The target is the YlxR domain-containing protein from the Terrabacteria group.

Target sequence: MKKVPLRMCVVTRNREEKRNLLRIVKTPTGEIQVDTTGKLNGKGAYITKSKEVLEIAKKNKALDRALELEIPESIYEEIEKYI

Starting nanobody, with residues numbered straight along the chain: QVQLVESGGGLVQAGGSLRLSCAASGNISSTYLMGWYRQTPGSQRELVATIYRSEKNPAGNTNYVDSVKGRFTISGDNAKNTVYLQMSSLKPEDTAVYYCNLVMISRSTGEAVEYWGQGTQVTVSS

Here is the predicted structure of the unmutated complex.
């Protein structure tokens, strides 16, 4: 079987297959986007596709620290669509 | 409902060591993030170290900010709902109030709930 790339969730610190994670990107212009393609330019952070993990991330600001800016509520709402 | 009690702070010379403890009282869910933040006057609280635990990973995964990697070790005693921060090779820039933090998932709502301790002072003299 072909080995699948692993990435680390910023909340759980587990290394997981990329398909179990969602990439959140700070683009070069400073916008935050959910990246389902893996092709967006910018600094990325990964989070497990899990409601519990997302709720912890909102409270402890894990994505804000990883991307070095405040994550808008609209981004959390968008993430929920893929969970 | 949950209370966090820190202990172990104090005054120490540069190069020295301290061990902080944080005990959580009350009902703790099986999925939580627990750890330590620190704060100097005029600054925001800064993450230091955390442990994430779940039913599938009761031993937990740790995380550290780069500035403390290799010097600080976070560990836990799951039976006592306690985490420890072993601080070694302390530097004057580690001087801060250290706060214990707990984020857990409420079983009744599925939402995260956050608790903070009162803080313990660590002072590192040069």
């Amino acid at each position: 079987m072909k080995k699948v790339p692993l990435r680390m969730c910023v909340v759980t610190r587990n290394r997981e297959e990329k398909r179990n994670l969602l990439r959140i990107v700070k683009t070069p212009t400073g916008e935050i986007q959910v990246d389902t393609t893996g092709k967006l330019n910018g600094k990325g952070a990964y989070i497990t596709k899990s409601k519990e993990v997302l709720e912890i991330a909102k409270k402890n600001k894990a994505l804000d620290r990883a991307l070095e800016l405040e994550i808008p509520e609209s981004i959390y709402e968008e993430i929920e669509k893929y969970i | 409902q949950v209370q966090l009690v820190e202990s172990g702070g104090g005054l120490v010379q540069a190069g020295g060591s301290l061990r902080l403890s944080c005990a959580a009282s009350g009902n703790i869910s099986s999925t939580y993030l627990m750890g330590w933040y620190r704060q100097t006057p005029g600054s925001q609280r800064e993450l230091v170290a955390t442990i994430y635990r779940s039913e599938k990973n009761p031993a937990g995964n740790t995380n550290y900010v780069d500035s403390v990697k290799g010097r600080f070790t976070i560990s836990g005693d799951n039976a006592k709902n306690t985490v420890y921060l072993q601080m070694s090779s302390l530097k004057p820039e580690d001087t801060a109030v250290y706060y214990c933090n707990l984020v857990m998932i409420s079983r009744s709502t599925g939402e995260a709930v956050e608790y903070w301790g009162q803080g313990t002072q660590v002072t590192v003299s040069s």

Every structure and every change in binding described here comes from a computer model that scores predicted interfaces; none of it is measured.

## Trial 1: G110R

Our model estimates that G110R does not change binding. Position 110 sits in CDR3, the long loop that reaches toward the target's helical face. Glycine has no side chain there and only grazes the target's E55. Arginine is long and positively charged, yet in the predicted pose it does no more than graze E55 either. With so little contact before or after, a level result is unsurprising. The starting design remains the best design so far.

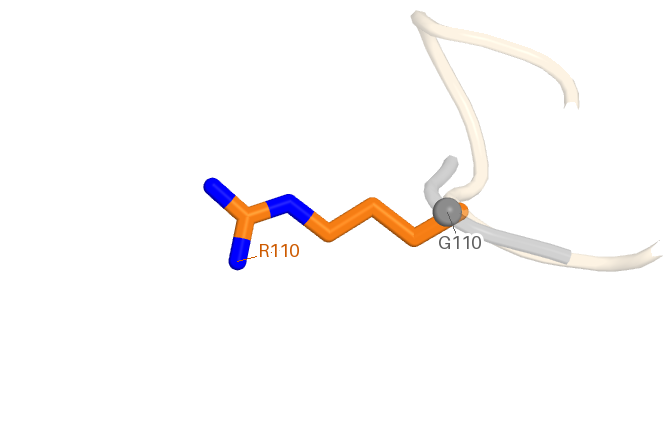
Close-up of G110R, with the old side chain in gray and the new one in orange; no target residue is close enough to be drawn in blue. These views use one predicted model apiece and draw its polar contacts as dashes; only those that persist from model to model count as bonds in the text.

## Trial 2: V103I/G110R

So here's the deal with the V103I/G110R variant: it is predicted to bind the target better. V103, also in CDR3, rests against I56 and K59 on a target helix. Isoleucine keeps both neighbors and adds N60. R110 still only grazes E55, and T31 in CDR1 loses some of its contact with E52. Since G110R alone changes nothing in trial 1, the gain probably owes most to isoleucine, whose extra bulk covers more of the greasy patch around I56. Both substitutions carry forward.

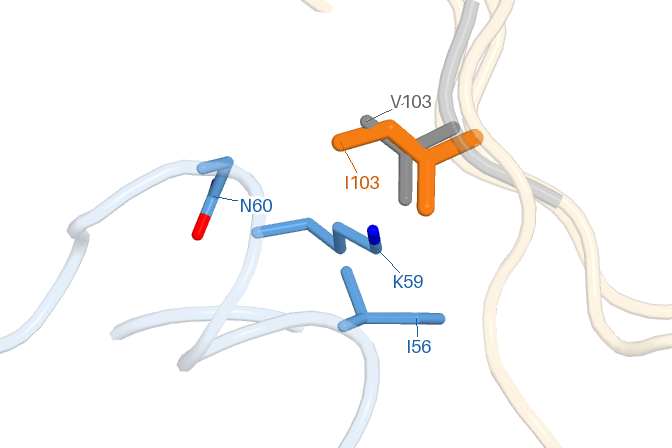
Close-up of V103I beside the target's I56, K59 and N60.

## Trial 3: I103V/E114Y

Take the variant I103V/E114Y: its predicted affinity is far lower than that of the best design so far. I103 touches I56, K59 and N60, while E114, near the end of CDR3, lightly meets K59. With both changed, the model no longer places the complex reliably, so there are no new contacts to read. Returning to valine merely recreates the trial 1 design, which holds up well, so most of the loss points to E114Y. Tyrosine gives up a negative charge that suits the positive K59. Neither substitution is kept.

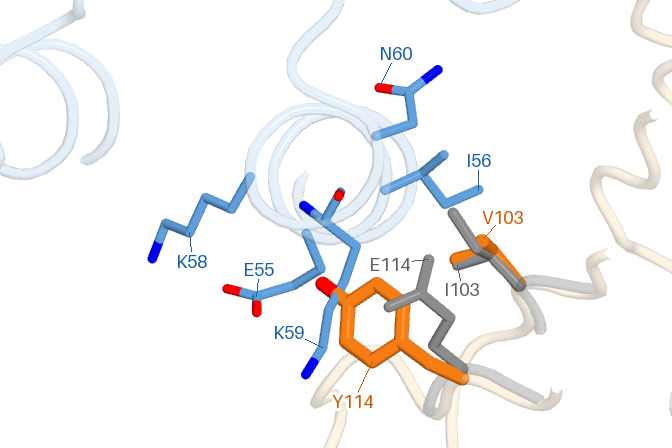
Close-up of I103V/E114Y laid onto the earlier design's pose, with the target's E55, I56, K58, K59 and N60.

## Trial 4: T31P

With T31P, the predicted hold of the binder on the target tightens. Position 31 lies in CDR1. In the best design so far, T31 makes only light contact with the target's E52 and I56; P31 settles more firmly against E52. Proline's rigid ring may offer a steadier surface than threonine's small polar side chain, though a single contact is thin evidence. P31 joins I103 and R110 in the new best design.

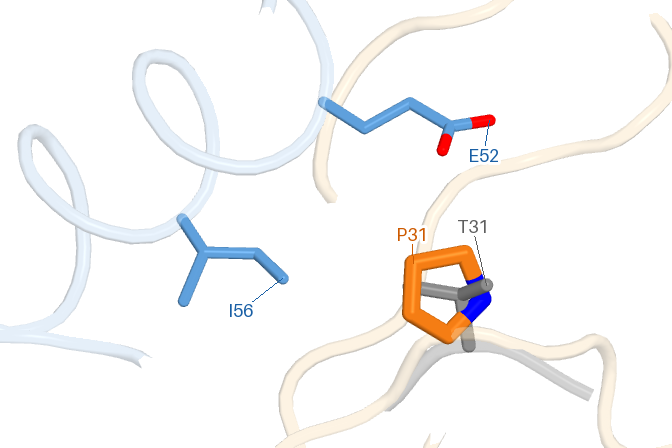
Close-up of T31P beside the target's E52 and I56.

## Trial 5: L33W/Y52L

Binding of this binder to the target, given L33W/Y52L, is predicted to drop sharply. L33 in CDR1 lies against I56 and N60, and Y52 in CDR2 against V11 and T12 in a target loop. The new W33 gains a hydrogen bond to the backbone of V11 and touches V11 and I56, but gives up N60. L52 keeps T12 and loses V11, while P31 loses E52. Tryptophan's bulk may disturb its neighbors, but the two substitutions cannot be separated here. L33 and Y52 stay.

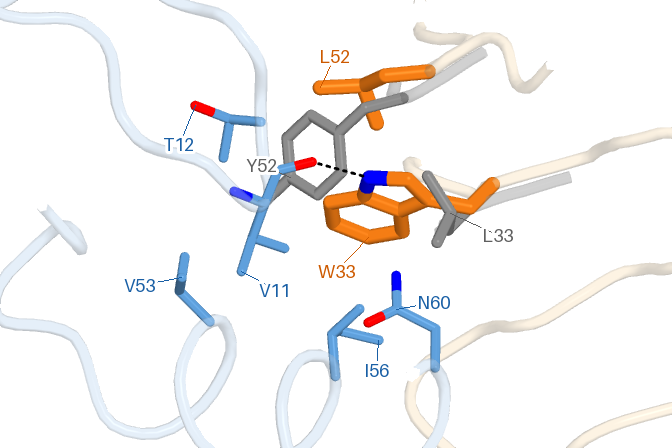
Close-up of L33W/Y52L beside the target's V11, T12, V53, I56 and N60.

## Trial 6: A112P

Incorporating A112P is expected to reduce affinity, a plain loss rather than a collapse. A112 is a small CDR3 residue tucked against E55 and K59. P112 meets the same two residues, so the contacts do not explain the result. One possibility is that proline, larger and more rigid than alanine, strains the loop in a tight spot. Alanine stays in the best design so far.

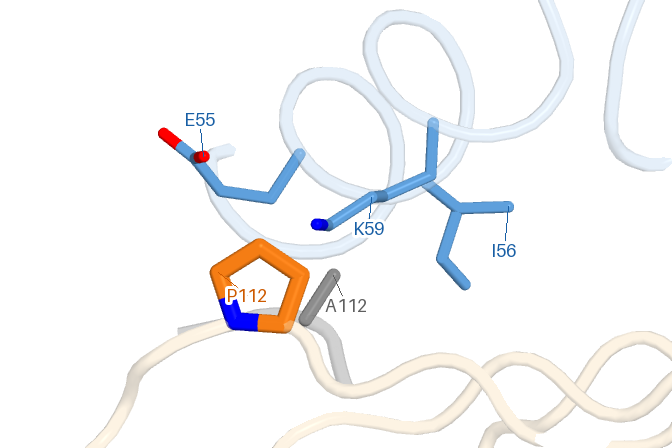
Close-up of A112P beside the target's E55, I56 and K59.

## Trial 7: I105F/R107S

Our model estimates that I105F/R107S improves binding. I105, in the middle of CDR3, sits against E52 and I56. F105 reaches K51, E52 and E55 instead, while R110 now rests on K51 and A112 trades K59 for I56. R107 has no steady contact with the target, and neither does S107. The broad aromatic ring probably helps by covering more of the helix, but the pair is tested together, so serine's share is unknown. Both substitutions carry forward.

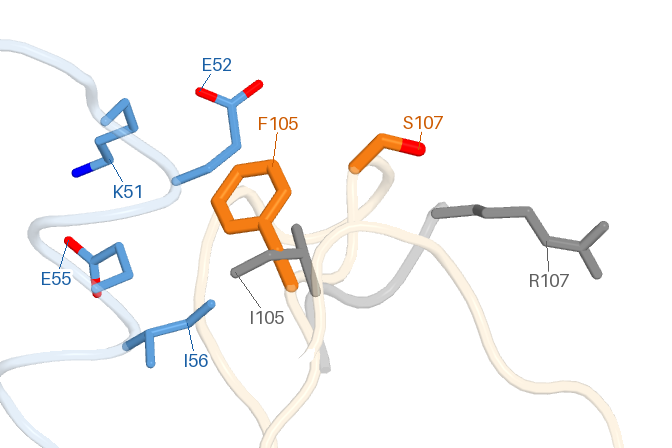
Close-up of I105F/R107S beside the target's K51, E52, E55 and I56.

## Trial 8: F105H/R110E

So here's the deal with the F105H/R110E variant: it is predicted to bind the target far worse. In the best design so far, F105 covers K51, E52 and E55, and R110 lies along K51. With both replaced, the model finds no dependable placement for the complex. Histidine is smaller and more polar than phenylalanine, and glutamate reverses the charge at 110 in a region that already holds E52 and E55. Either could be at fault, and the trial cannot say which. Both original residues stay.

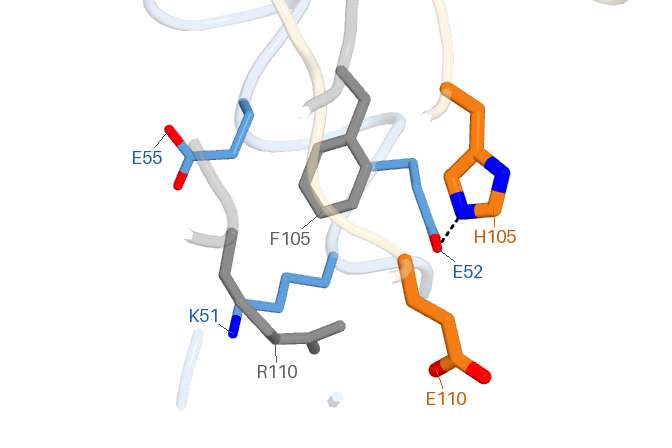
Close-up of F105H/R110E beside the target's K51, E52 and E55.

## Trial 9: P31A/E114R

Next comes the variant P31A/E114R, whose predicted affinity falls far below that of the best design so far. P31 leans on E52, and E114 lightly touches K59. The model again loses a reliable pose, leaving no new contacts to compare. Arginine puts a positive charge near the positive K59, a likely source of repulsion. Alanine also trims the surface offered to E52, so the blame remains shared. P31 and E114 are retained.

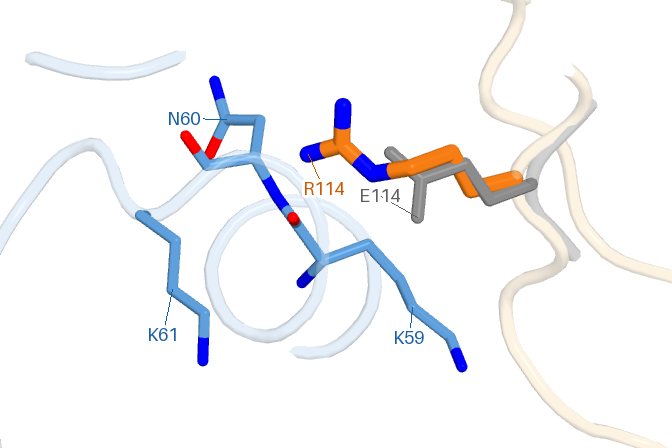
Close-up of E114R laid onto the earlier design's pose, with the target's K59, N60 and K61.

## Trial 10: I103M

With I103M, the predicted hold of the binder on the target loosens badly. I103 touches I56, K59 and N60; M103 keeps K59 and N60 but loses I56, while A112 picks up K59. Methionine is greasy too, so polarity is not the issue. Its longer, more flexible side chain may simply fit less well against I56, though one lost contact seems a small cause for so large a drop. Isoleucine stays.

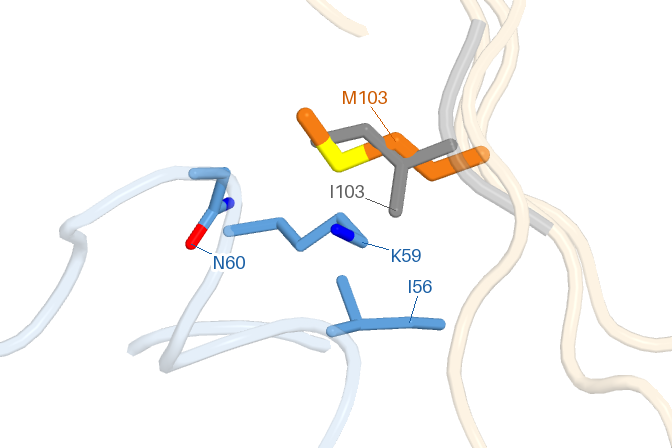
Close-up of I103M beside the target's I56, K59 and N60.

## Trial 11: R110K

Binding of this binder to the target, given R110K, is predicted to stay level. R110 rests against K51, whereas K110 only skims K51 and E55. The positive charge is the same, but the contact is lighter, and the prediction hardly notices. That suggests the arginine's contact with K51, another positive residue, contributes little. The best design so far keeps R110.

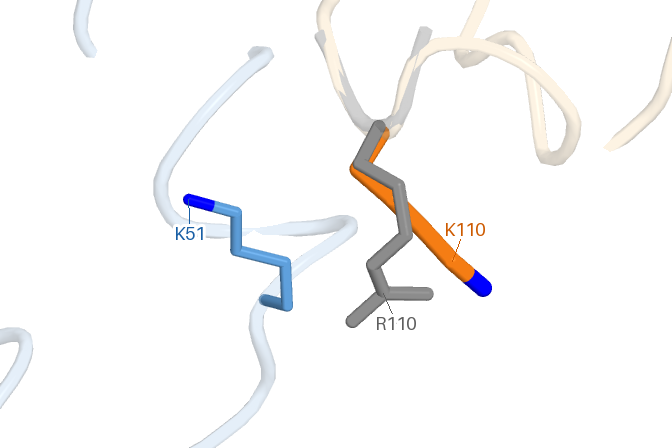
Close-up of R110K beside the target's K51.

## Trial 12: L33G/E111Y

Incorporating L33G/E111Y is expected to reduce affinity greatly. L33 covers I56 and N60 from CDR1, while E111 in CDR3 just reaches E55. In the variant, neither new residue has a trustworthy position against the target. Glycine removes the leucine side chain entirely, and tyrosine brings a large ring to a spot that had little contact. Either change might do the damage, and this trial does not separate them. L33 and E111 remain.

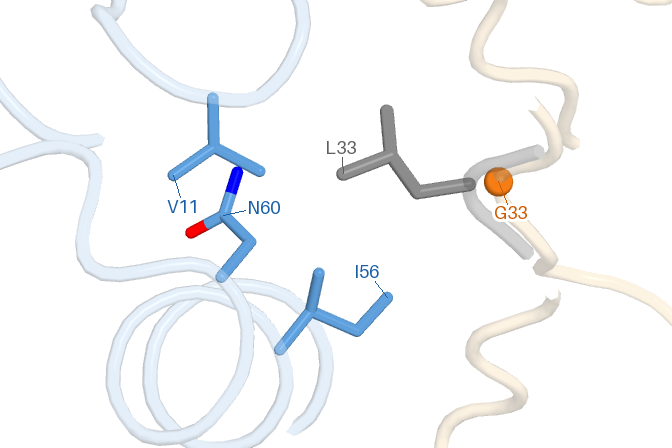
Close-up of L33G laid onto the earlier design's pose, with the target's V11, I56 and N60.

## Trial 13: Y52M/F105N

Our model estimates that Y52M/F105N greatly diminishes binding. M52 holds on to V11 and T12, the same loop residues that Y52 touches. The larger change is at 105, where asparagine keeps E52 but loses K51 and E55; R110 also lets go of K51. P31 gains I56, and A112 swaps I56 for K59. Asparagine's small polar side chain probably cannot replace the aromatic ring, though methionine may contribute to the loss. Neither substitution is kept.

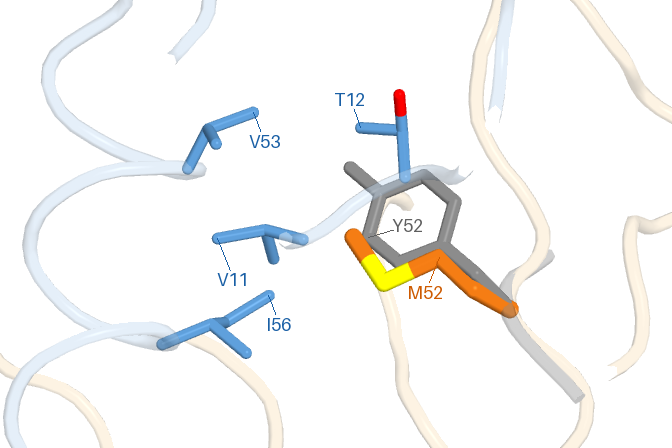
Close-up of Y52M beside the target's V11, T12, V53 and I56.

## Trial 14: A112Q

So here's the deal with the A112Q variant: it is predicted to bind the target far worse. In the best design so far, A112 nestles against E55 and I56. With glutamine, the model cannot settle on a pose, so no new contacts can be trusted. Glutamine is much larger than alanine, and the likeliest reading is that this part of CDR3 lies too close to the helix to make room for it. A112 stays.

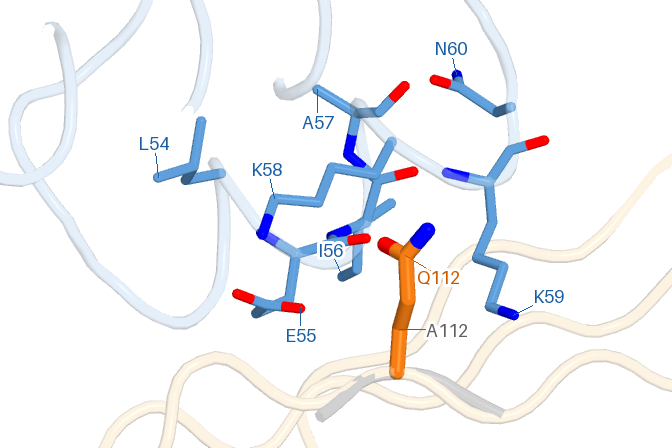
Close-up of A112Q laid onto the earlier design's pose, with nearby target residues including E55, I56, K59 and N60.

## Trial 15: L33N

Now the variant L33N: its predicted affinity matches that of the best design so far. L33 sits firmly against I56 and N60, while N33 makes only light contact with V11, I56 and N60. Asparagine is more polar and less greasy, so a loss might seem natural. However, P31 and Y52 both gain contact with I56, which may make up the difference. With no predicted gain, leucine remains.

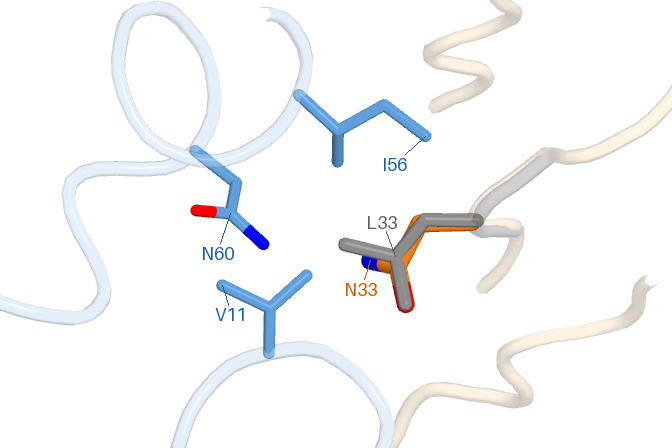
Close-up of L33N beside the target's V11, I56 and N60.

## Trial 16: F105N/R110Y

With F105N/R110Y, the predicted hold of the binder on the target loosens severely. N105 again touches only E52, giving up K51 and E55. Y110 moves from K51 to E52, and A112 loses I56. The shrunken contact at 105 is the clearest change and fits the loss of a broad aromatic surface, but tyrosine at 110 is untested alone. F105 and R110 stay in place.

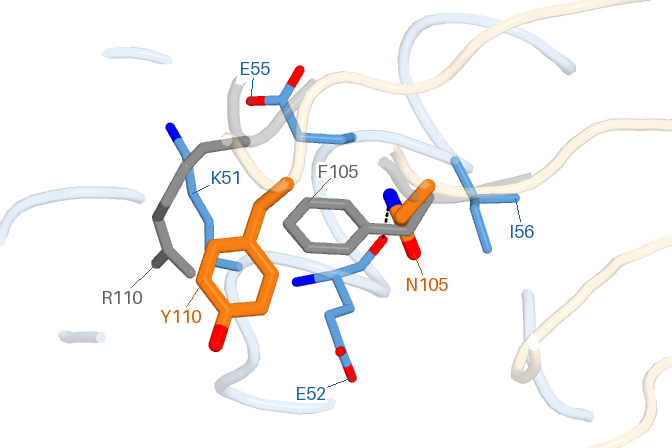
Close-up of F105N/R110Y beside the target's K51, E52, E55 and I56.

## Trial 17: Y52L/F105R

Binding of this binder to the target, given Y52L/F105R, is predicted to drop a long way. Y52 normally covers V11 and T12, and F105 covers K51, E52 and E55. In the variant, neither replacement has a pose the model trusts. Both substitutions remove an aromatic ring, and arginine also brings a positive charge close to K51. The loss cannot be divided between them. Both aromatic residues are retained.

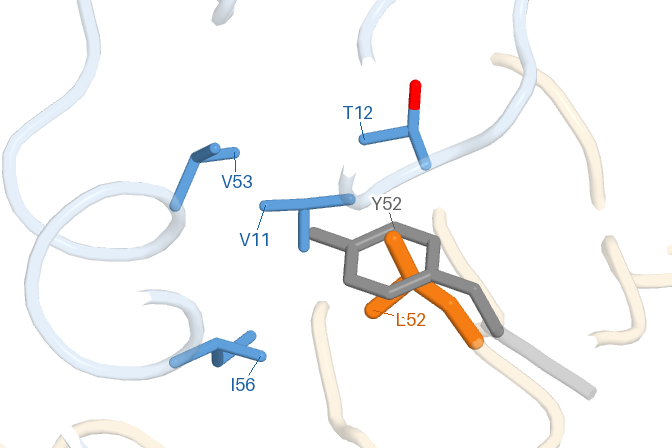
Close-up of Y52L beside the target's V11, T12, V53 and I56.

## Trial 18: F105Y/R110S

Incorporating F105Y/R110S is not expected to alter affinity. Y105 touches K51, E52 and E55, just as F105 does. S110 only brushes K51 and E55, a weaker contact than R110 makes, while P31 gains I56. Tyrosine keeps the aromatic ring, which probably explains why the contacts at 105 survive. The best design so far is unchanged.

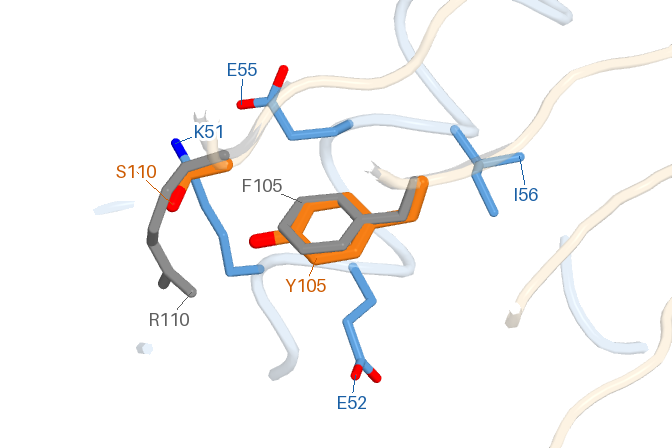
Close-up of F105Y/R110S beside the target's K51, E52, E55 and I56.

## Trial 19: E111N

Our model estimates that E111N does not change binding. E111 lightly touches E55, and N111 does the same. Asparagine removes a negative charge facing another negative charge, which might be expected to help, but the contact is probably too slight to matter. E111 stays.

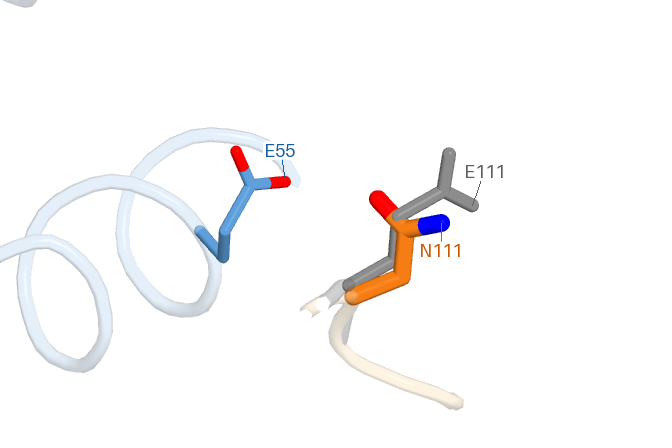
Close-up of E111N beside the target's E55.

## The overall best

The best design overall is the one reached in trial 7. It carries T31P, V103I, I105F, R107S and G110R, and is predicted to bind far better than the starting nanobody.

Final design: QVQLVESGGGLVQAGGSLRLSCAASGNISSPYLMGWYRQTPGSQRELVATIYRSEKNPAGNTNYVDSVKGRFTISGDNAKNTVYLQMSSLKPEDTAVYYCNLIMFSSSTREAVEYWGQGTQVTVSS

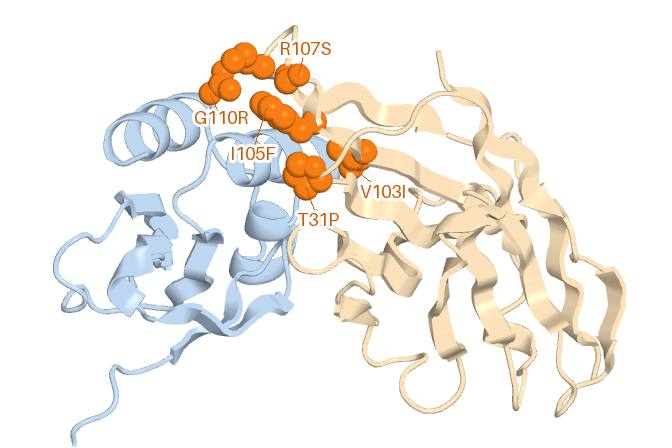
The whole final complex, with the target in pale blue, the binder in pale orange, and the side chains that differ from the start as orange spheres.

## What this target wants from a binder

The predictions favor a CDR3 that lies closely along the target helix from K51 to N60. At 105 they favor an aromatic ring: phenylalanine and tyrosine both span K51, E52 and E55, while every variant with asparagine, histidine or arginine there falls far behind, always alongside a second substitution. At 103 they favor a branched, greasy side chain against I56. Isoleucine looks best, valine serves in the starting design, and methionine alone costs a great deal. Position 112 calls for something small, since proline and glutamine each hurt on their own.

Around these, P31 appears to suit E52 better than threonine. Leucine and asparagine both work at 33; tryptophan and glycine appear only in failing pairs. Y52 covers V11 and T12, and its replacements are likewise tried only in failing pairs, so keeping it is cautious rather than proven. E114 is worth keeping near K59: tyrosine there looks harmful, and arginine is suspect.

Positions 110 and 111 are more forgiving. Glycine, arginine, lysine and serine all pass at 110, as does asparagine at 111, though glutamate or tyrosine at 110 and tyrosine at 111 occur only in losing pairs. Finally, the framework residues are never varied: N61 hydrogen-bonds to N14 and the backbone of T12, N63 rests on R13, and L47 on R65. Their value is untested, but they are sensible contacts to preserve.